# Designing an antibody Fv against a bacterial GIY-YIG domain-containing protein

Target sequence: MEIKAYMYVLECSDGSLYTGYTTDVKKRVDTHNAGKGAKYTRARLPVTLLYQEEFPDKPSAMSAETLFKRKTRQQKLEYIADKKK

Starting Fv, with each chain numbered sequentially: VH: DVQLQESGPSLVKPSQTLSLTCSVTGDSVASRAWSWIRKFPGNRLEYMGYVLSNGNTYYNPSLKSRISITRDTSKNQYYLDLNSVTTEDTATYYCANYFLYYWGQGTLVTVSA VL: DIVLTQSPATLSVTPGNSVSLSCRASQSVGDNLHWYQQKSHESPRLLIKYASLRLSGIPSRFSGSGSGTDFTLSINSVETEDFGMYFCQQRASKLQTFGGGTKLEIK

Folding the sequences together gives this model.
């Protein structure tokens, strides 16, 4: 059975962006807002989902996460805008 | 979908406390951060404050000790209390999430003797 | 407080023409500047986040630009449903603030 995975992007309280991967985006966002997520987001609560993208498996989502993290802030925002079209 | 709805009195007398309720559906009040905003006659918007998922609050300094934002997570509601109101507090009051992506319909509160 | 100054206060336009609305911040807000539309008897509707990120469902005729202190909302080929109030808002400081608004009206 294939389990779909997601790269996701959070908007943090200070306007910064956090990128991660998961198999359950809603549960992961809840975990972040409970203060049980990454150190980065724990310091910048609340967070909200800005963008998500589905991939066929976890390695694919992890690869997408890695590539997205290399982008500058402007490149990240442009990528999200283009994908929402 | 997340929905927010304000409720409370539409008329409050000077020196009284203005108390409003925001009822939330489609998400948990306990799990997110929530805001109150008001719009004065003449279209000026003012951010009033927020409550975080951990219960911590922030209040606009212009409202100082007059404002309180609280929650009842068992009812999935959060509240605005504004003490010692004057006619200058006449406005349309909105509840919204922290990021101001979802807004209630707004409720007009008139402060008048 | 970070003061946001919107100009013009009122902008009259014939449908089909394009317009630009200005928002200037009293100090740098980076790109933490957001645009809302509010029509009569409605709640504000978020159009653009972070100066230029148009939200899903917002028509492509809306676009935002700017950084620091000087920001623009552009509407290409204004349609009749676009008339109403437009507000900018910043979240760079703990106290969020709004601009005074621009009323877009039919000429």
């Amino acid at each position: 059975m294939e389990i779909k995975a997601y790269m996701y992007v959070l908007e943090c309280s200070d306007g910064s962006l956090y990128t991660g991967y998961t198999t359950d985006v809603k549960k992961r966002v809840d975990t972040h807002n409970a203060g049980k997520g990454a150190k980065y987001t724990r310091a910048r609560l609340p967070v909200t989902l800005l963008y998500q993208e589905e991939f066929p498996d976890k390695p694919s989502a992890m690869s997408a996460e890695t590539l997205f993290k290399r982008k500058t802030r402007q490149q990240k925002l442009e990528y999200i805008a283009d994908k929402k079209k | 979908d997340v929905q927010l709805q304000e409720s409370g009195p539409s008329l409050v007398k000077p020196s009284q406390t203005l108390s409003l309720t925001c009822s939330v559906t489609g998400d948990s009040v306990a799990s997110r951060a929530w805001s109150w905003i008001r719009k004065f006659p003449g279209n000026r918007l003012e951010y009033m404050g927020y409550v975080l998922s951990n219960g911590n609050t922030y209040y606009n300094p212009s409202l100082k000790s007059r404002i309180s934002i609280t929650r009842d997570t068992s009812k999935n509601q959060y509240y605005l209390d504004l003490n010692s109101v004057t006619t200058e507090d006449t406005a349309t009051y909105y509840c919204a999430n922290y990021f101001l992506y979802y807004w209630g319909q707004g409720t007009l509160v008139t402060v008048s003797a | 407080d970070i003061v946001l100054t919107q100009s013009p206060a009122t902008l009259s336009v014939t449908p089909g023409n394009s317009v630009s609305l200005s928002c200037r911040a009293s100090q740098s807000v980076g790109d933490n500047l957001h645009w809302y539309q509010q029509k009569s008897h409605e709640s504000p509707r978020l159009l653009i986040k972070y100066a230029s990120l148009r939200l899903s469902g917002i028509p492509s005729r809306f676009s935002g630009s700017g950084s620091g202190t000087d920001f623009t909302l552009s509407i290409n080929s204004v349609e009749t449903e676009d008339f109403g109030m437009y507000f900018c808002q910043q979240r760079a400081s703990k106290l969020q603030t709004f601009g005074g608004g621009t009323k877009l009206e039919i000429k």

Every structure and binding verdict here comes from computation rather than measurement.

1. Think of heavy-chain Phe99 to Leu with light-chain Leu53 to Phe as a large downgrade to predicted binding. In the starting design, Phe99 in CDR-H3 rests against target Glu11, Cys12, Pro46, Val47 and Thr48, while Leu53 in CDR-L2 meets target Leu50, Ile80 and Ala81. The variant has no reliable modelled placement. Leucine may underfill the first site, or phenylalanine crowd the second. The starting design remains the running best.

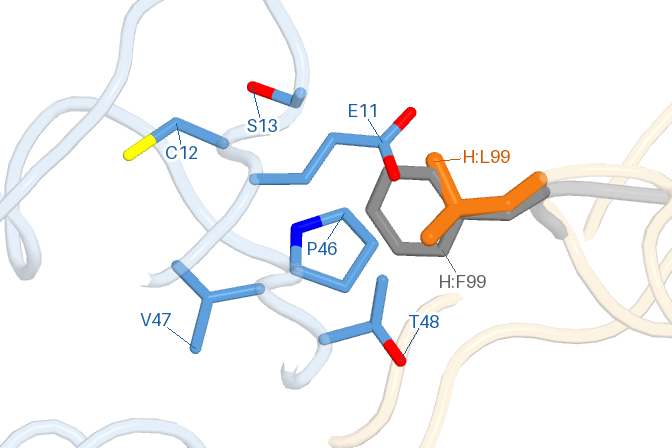
Heavy-chain Phe99 to Leu, overlaid on the earlier pose near target Glu11 and Pro46, with the old side chain gray, the new one orange and target residues blue. Here and below, any dashes link polar atoms that lie close in one sampled model; the description keeps to bonds found in a majority of the models.

2. Basically, heavy-chain Ala33 to Trp pushes predicted binding far downward. This CDR-H1 alanine sits against target Pro46. Tryptophan keeps that contact and reaches target Leu45, but heavy-chain Ser53 loses its hydrogen bond to the backbone of target Asn33. The bulky ring may displace its neighbours, and Ala33 stays.

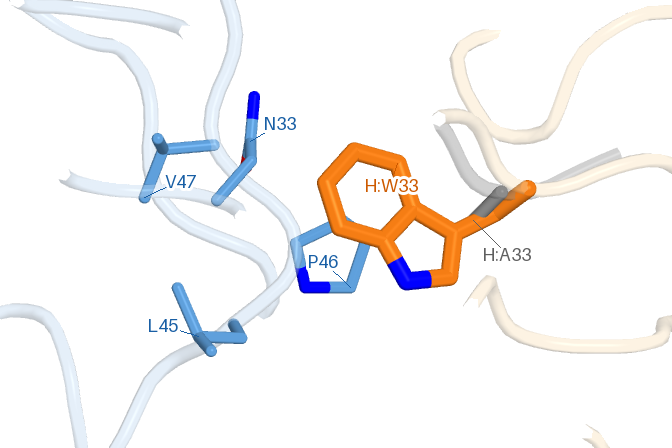
Heavy-chain Ala33 to Trp beside target Leu45 and Pro46.

3. Predicted affinity after heavy-chain Arg32 to Tyr: reduced. Arginine forms a salt bridge with target Asp30, despite lying near the like charge of target Lys26. Tyrosine instead touches target Asn33 and hydrogen-bonds to Thr48, while heavy-chain Leu52 leaves target Pro46. The new contacts apparently cannot repay those losses, so Arg32 stays.

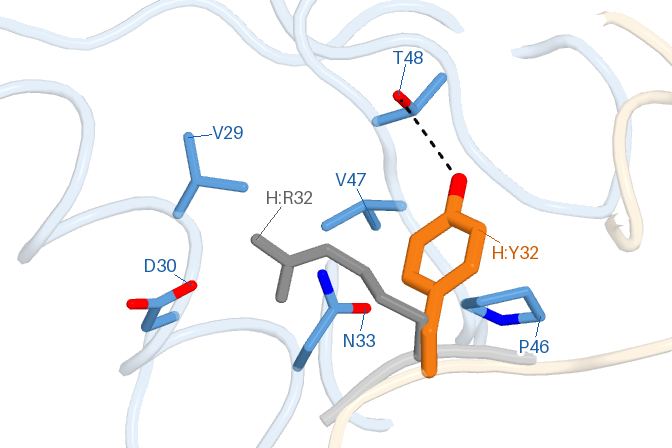
Heavy-chain Arg32 to Tyr near target Asp30, Asn33 and Thr48.

4. Think of heavy-chain Ser53 to Val as an upgrade to predicted binding. In CDR-H2, serine's hydrogen bond to the backbone of target Asn33 gives way to valine lying against that helix residue. An exposed hydrogen bond competes with water, so a snug nonpolar contact may be worth as much or more. This design becomes the running best.

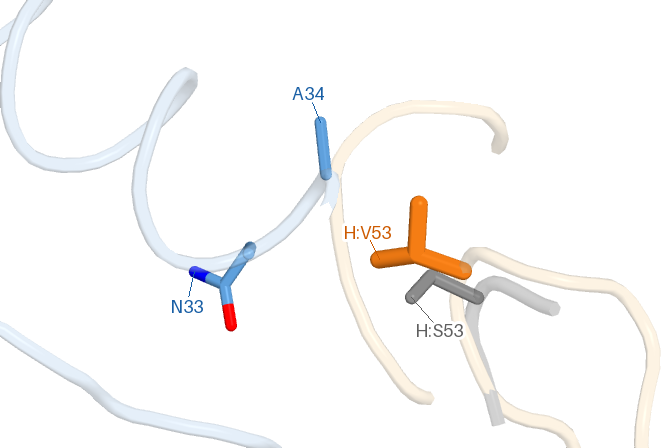
Heavy-chain Ser53 to Val beside target Asn33 and Ala34.

5. Basically, light-chain Asn32 to Ile with light-chain Tyr50 to Phe pushes predicted binding upward. Asn32 in CDR-L1 only grazes target Asp14 and Gly15, and isoleucine adds just a brush with Arg73. The ring at 50 gives up its hydrogen bond to target Glu11, stays against Glu11 and Gly15, and gains Leu77. Greater nonpolar character may suit this patch, though this design cannot divide the credit. Both changes enter the running best.

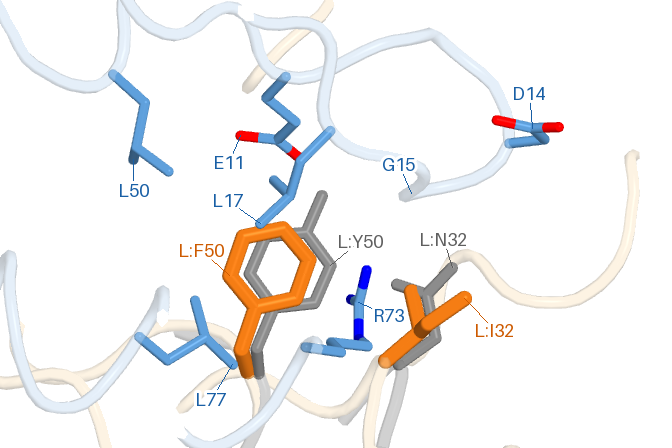
Light-chain Tyr50 to Phe and Asn32 to Ile near target Glu11, Gly15 and Leu77.

6. Predicted affinity after light-chain Phe50 to Leu with light-chain Leu53 to Glu: sharply reduced. The Fv docks differently. Residue 50 trades target Glu11, Gly15 and Leu77 for Leu50, and the glutamate merely skims target Lys84. Losing the ring and putting a charge on a hydrophobic patch are both plausible causes. Neither change is kept.

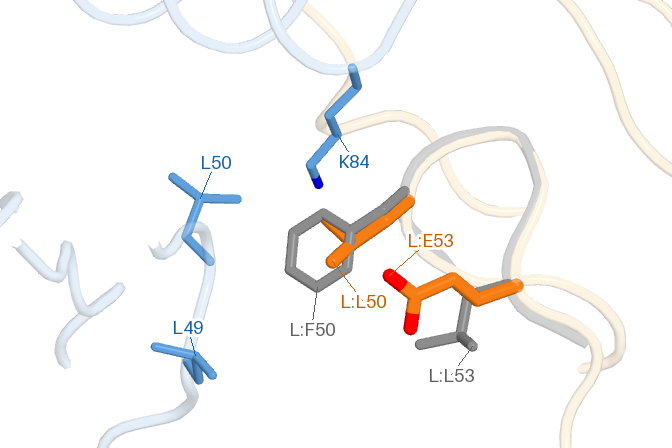
Light-chain Phe50 to Leu and Leu53 to Glu near target Leu50 and Lys84, with the old binder overlaid on the new pose.

7. Think of light-chain Ile32 to Met with light-chain Phe50 to Val as a major downgrade to modelled binding. No dependable binding geometry emerges. Valine is probably too short to span target Glu11, Gly15 and Leu77 as the ring does, although methionine may share the blame. The running best stands.

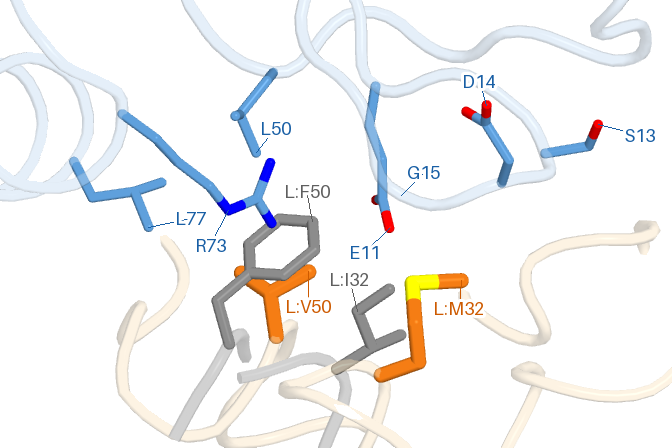
Light-chain Phe50 to Val and Ile32 to Met near target Glu11, Gly15 and Leu77.

8. Basically, heavy-chain Val53 to Ser with light-chain Phe50 to Tyr leaves predicted binding about level. These reversions restore the hydrogen bonds to target Asn33 and Glu11, and tyrosine retains the Leu77 contact. Only light-chain Ile32 now differs from the start, which suggests that it contributes more than its faint contacts would imply. The running best keeps Val53 and Phe50.

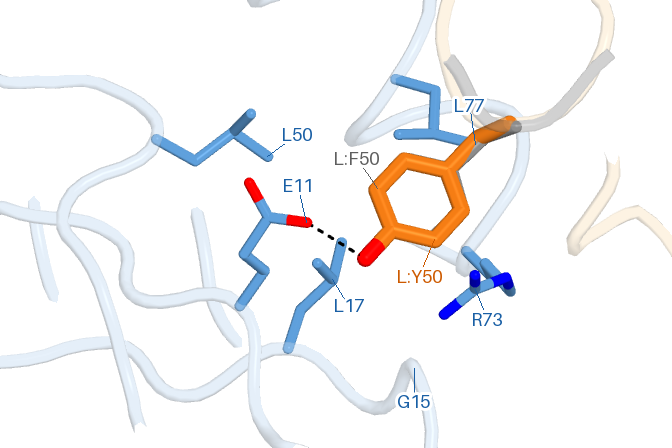
Light-chain Phe50 to Tyr near target Glu11, Gly15 and Leu77.

9. Predicted affinity after heavy-chain Ala33 to Lys: greatly reduced. Lysine still touches target Pro46 and hydrogen-bonds to the Leu45 backbone. Elsewhere, heavy-chain Tyr98 bonds to the target Ser13 backbone and light-chain Phe50 reaches target Arg73. However, heavy-chain Leu52 and Val53 lose target Pro46 and Asn33, respectively. As with tryptophan, a longer side chain seems to unseat CDR-H2, and the change is dropped.

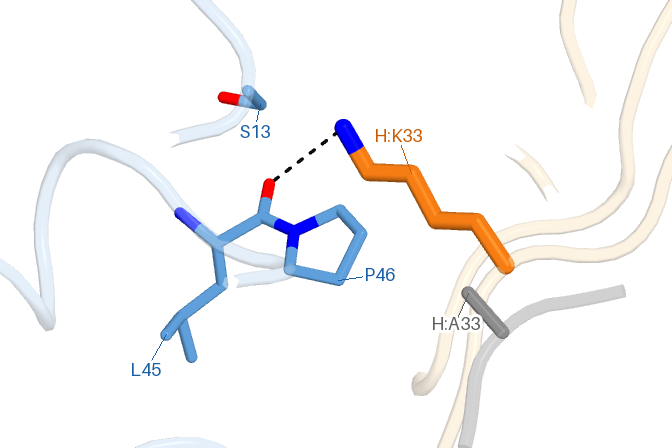
Heavy-chain Ala33 to Lys near target Leu45 and Pro46.

10. Think of heavy-chain Tyr101 to Arg with light-chain Phe50 to Leu as a steep downgrade to expected binding. The complex cannot be placed with any certainty. Tyr101 in CDR-H3 has only glancing contact with target Glu11, Thr48, Leu49 and Leu50, so the lost Phe50 ring is the likelier cause, though arginine is not cleared. Both changes are discarded.

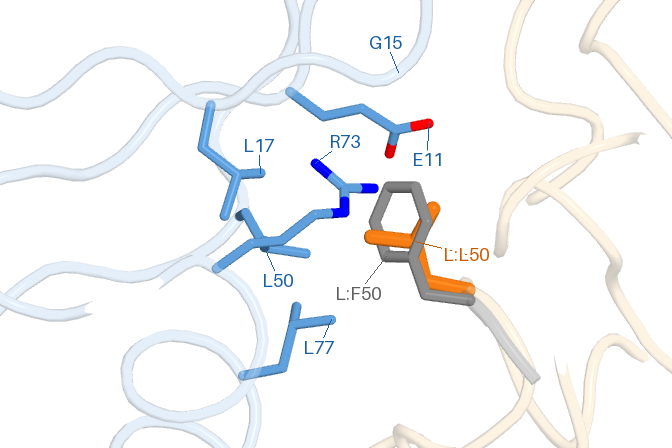
Light-chain Phe50 to Leu, overlaid on the earlier pose near target Glu11, Gly15 and Leu77.

11. Basically, heavy-chain Phe99 to Asp with light-chain Phe50 to Met drives predicted binding far downward. Both rings flanking target Glu11 disappear, and no trustworthy arrangement remains. Aspartate would bring a negative charge close to that glutamate, while flexible methionine lacks a flat aromatic face. The running best is unchanged.

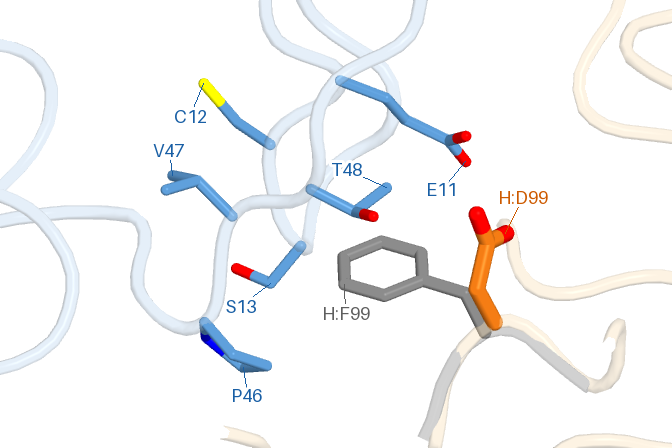
Heavy-chain Phe99 to Asp, overlaid on the earlier pose near target Glu11, Cys12 and Pro46.

12. Predicted affinity after heavy-chain Ser31 to Arg with light-chain Phe50 to Ser: much reduced. Ser31 in CDR-H1 only brushes target Asp30 and Asn33, and the variant's docking is too uncertain to show what arginine does there. A small polar serine at light-chain 50 would probably leave the surface around target Leu77 uncovered. The pair is not kept.

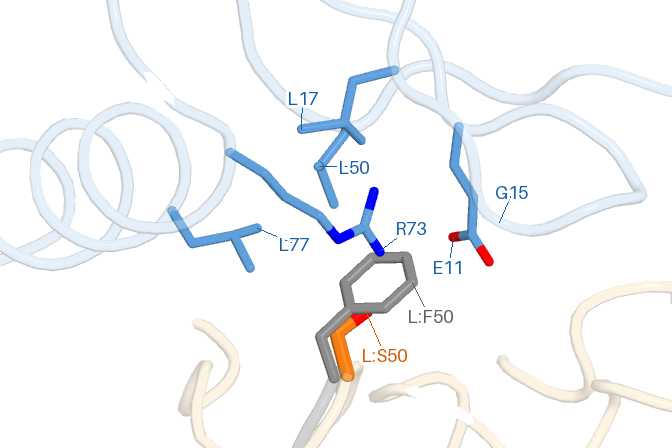
Light-chain Phe50 to Ser, overlaid on the earlier pose near target Gly15 and Leu77.

13. Think of heavy-chain Ser31 to Arg with heavy-chain Tyr101 to Asp as an upgrade to predicted binding. Arg31 lies against target Asp30 and forms a salt bridge with it, while Asp101 makes no lasting target contact. The bridge is the natural explanation, though neither change is tested alone. Arginine's showing here also points to light-chain Ser50 as the problem in design 12. This becomes the running best.

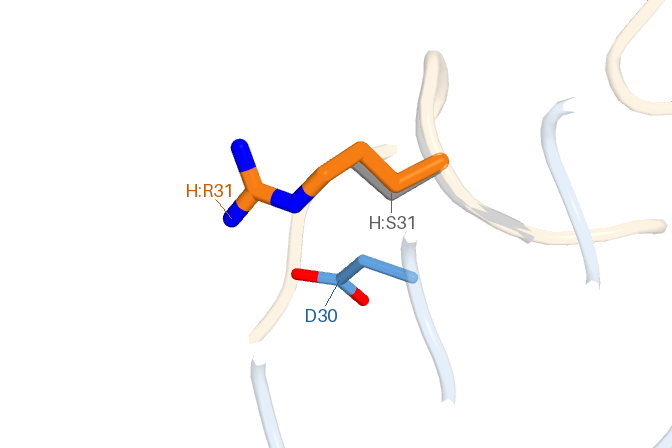
Heavy-chain Ser31 to Arg beside target Asp30.

14. Basically, heavy-chain Ala33 to Ser with light-chain Leu53 to Ile sends predicted binding far downward. Serine hydrogen-bonds to the target Leu45 backbone instead of resting on Pro46, and isoleucine loses the hold on target Leu50, Ile80 and Ala81. The Fv shifts, breaking the bridge from heavy-chain Arg32 to target Asp30. Even modest changes in polarity or branching may disturb this fit, and neither is adopted.

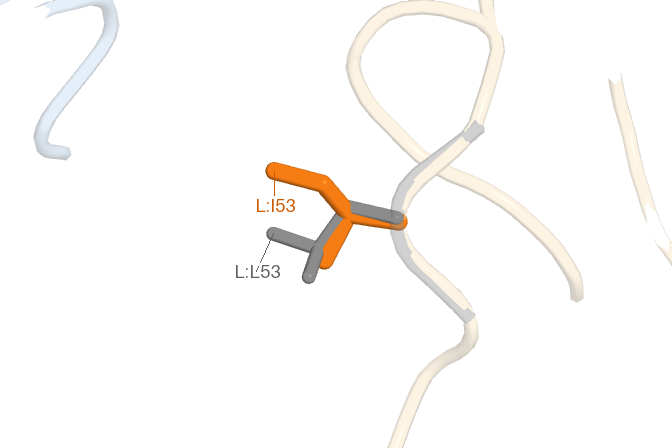
Light-chain Leu53 to Ile, with the old binder overlaid on the new pose and no target residue near enough to draw.

15. Predicted affinity after heavy-chain Phe99 to Thr with light-chain Asp31 to Gly: severely reduced. The model finds no convincing placement. Threonine cannot match the ring's reach from target Glu11 to Thr48, and glycine removes the CDR-L1 salt bridge with target Arg73. Either loss could be responsible, and the running best stands.

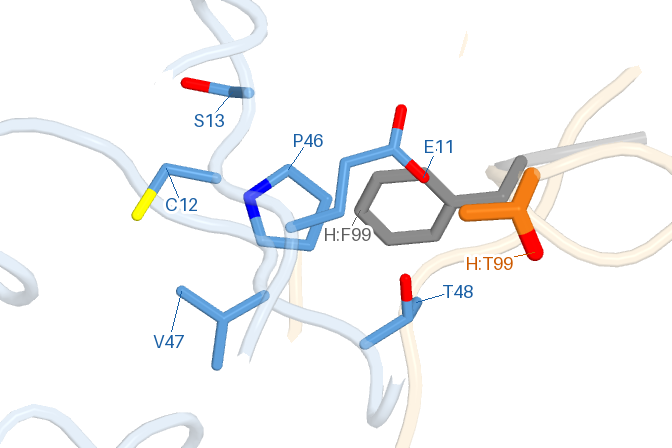
Heavy-chain Phe99 to Thr, overlaid on the earlier pose near target Glu11, Pro46 and Thr48.

16. Think of heavy-chain Tyr98 to Phe as a neutral change for predicted binding. Either ring sits against target Ser13 and Pro46, so the hydroxyl seems dispensable. Light-chain Arg91 gains hydrogen bonds to the target backbone at Cys12 and Ser13, while heavy-chain Leu52 slips off target Pro46. The running best retains Tyr98.

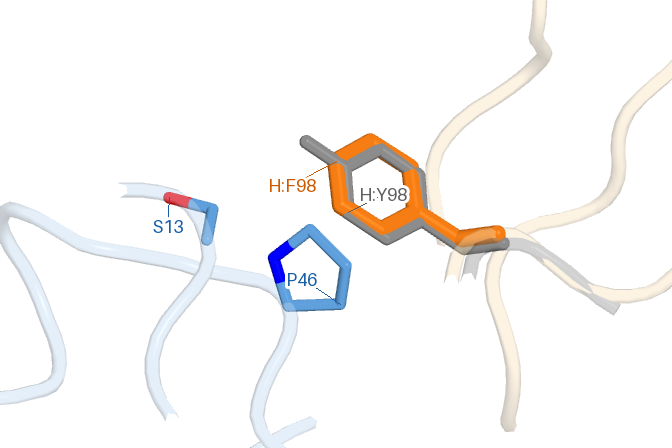
Heavy-chain Tyr98 to Phe beside target Ser13 and Pro46.

17. Basically, light-chain Ile32 to Tyr with light-chain Lys49 to Phe pushes predicted binding downward. Tyrosine covers target Glu11, Asp14 and Gly15, hydrogen-bonding to Glu11 and the Cys12 backbone. Framework residue 49 trades its salt bridge with target Glu11 for contact with Leu50. Meanwhile, heavy-chain Tyr98, heavy-chain Phe99 and light-chain Phe50 lose target Ser13, Cys12 and Leu50, respectively. The lost charge pair or crowding by the new rings could explain the decline, and neither change is kept.

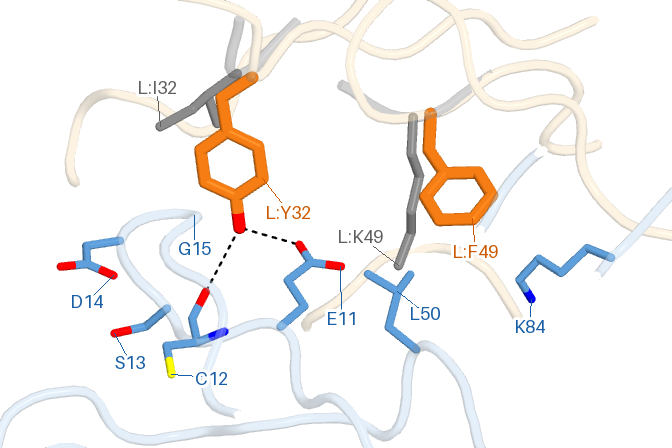
Light-chain Ile32 to Tyr and Lys49 to Phe near target Glu11, Gly15 and Leu50.

18. Predicted affinity after heavy-chain Val53 to Thr with light-chain Arg91 to Tyr: greatly reduced. Threonine scarcely reaches target Asn33. In CDR-L3, tyrosine touches target Gly15 and replaces the salt bridge to Glu11 with a hydrogen bond. Heavy-chain Tyr98 gains a bond to the target Ser13 backbone, but heavy-chain Leu52 loses target Pro46. Since serine is tolerated at heavy-chain 53, the lost arginine is the stronger suspect. The running best holds.

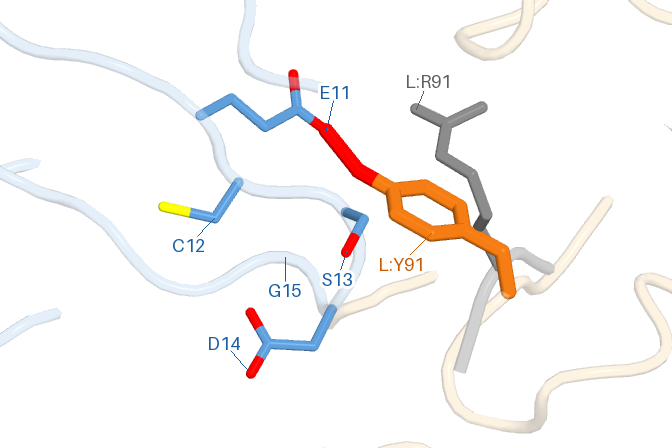
Light-chain Arg91 to Tyr near target Glu11 and Gly15.

The overall best is design 13, with a confidently modelled interface and predicted binding far better than the start. It carries heavy-chain Ser31 to Arg, Ser53 to Val and Tyr101 to Asp, plus light-chain Asn32 to Ile and Tyr50 to Phe.

Final sequence: VH: DVQLQESGPSLVKPSQTLSLTCSVTGDSVARRAWSWIRKFPGNRLEYMGYVLVNGNTYYNPSLKSRISITRDTSKNQYYLDLNSVTTEDTATYYCANYFLDYWGQGTLVTVSA VL: DIVLTQSPATLSVTPGNSVSLSCRASQSVGDILHWYQQKSHESPRLLIKFASLRLSGIPSRFSGSGSGTDFTLSINSVETEDFGMYFCQQRASKLQTFGGGTKLEIK

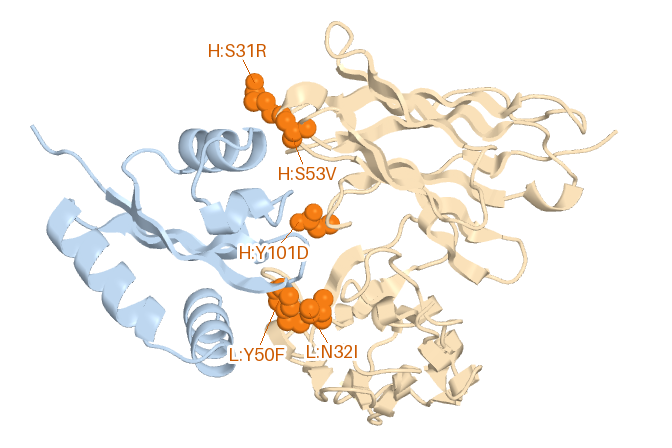
The final complex, with the target pale blue, the binder pale orange and side chains that differ from the start as orange spheres.

For this target, the predictions favor aromatic rings supported by complementary charges. Heavy-chain Phe99 covers the surface from target Glu11 to Thr48, Tyr or Phe at heavy-chain 98 meets target Ser13 and Pro46, and Phe or Tyr at light-chain 50 spans target Glu11, Gly15 and Leu77. Positive light-chain Lys49 and Arg91 pair with target Glu11, heavy-chain Arg31 and Arg32 with target Asp30, and negative light-chain Asp31 with target Arg73.

Aliphatic side chains complete the favored fit: heavy-chain Ala33 and Leu52 at target Pro46, heavy-chain Val53 at target Asn33, light-chain Leu53 on the target's Leu50, Ile80 and Ala81 patch, and light-chain Ile32 near target Gly15. The predictions argue against enlarging heavy-chain Ala33 or trading salt bridges for rings. They also disfavor replacing light-chain Leu53 or removing the ring at heavy-chain 99 or light-chain 50, although those changes are only ever tested in pairs.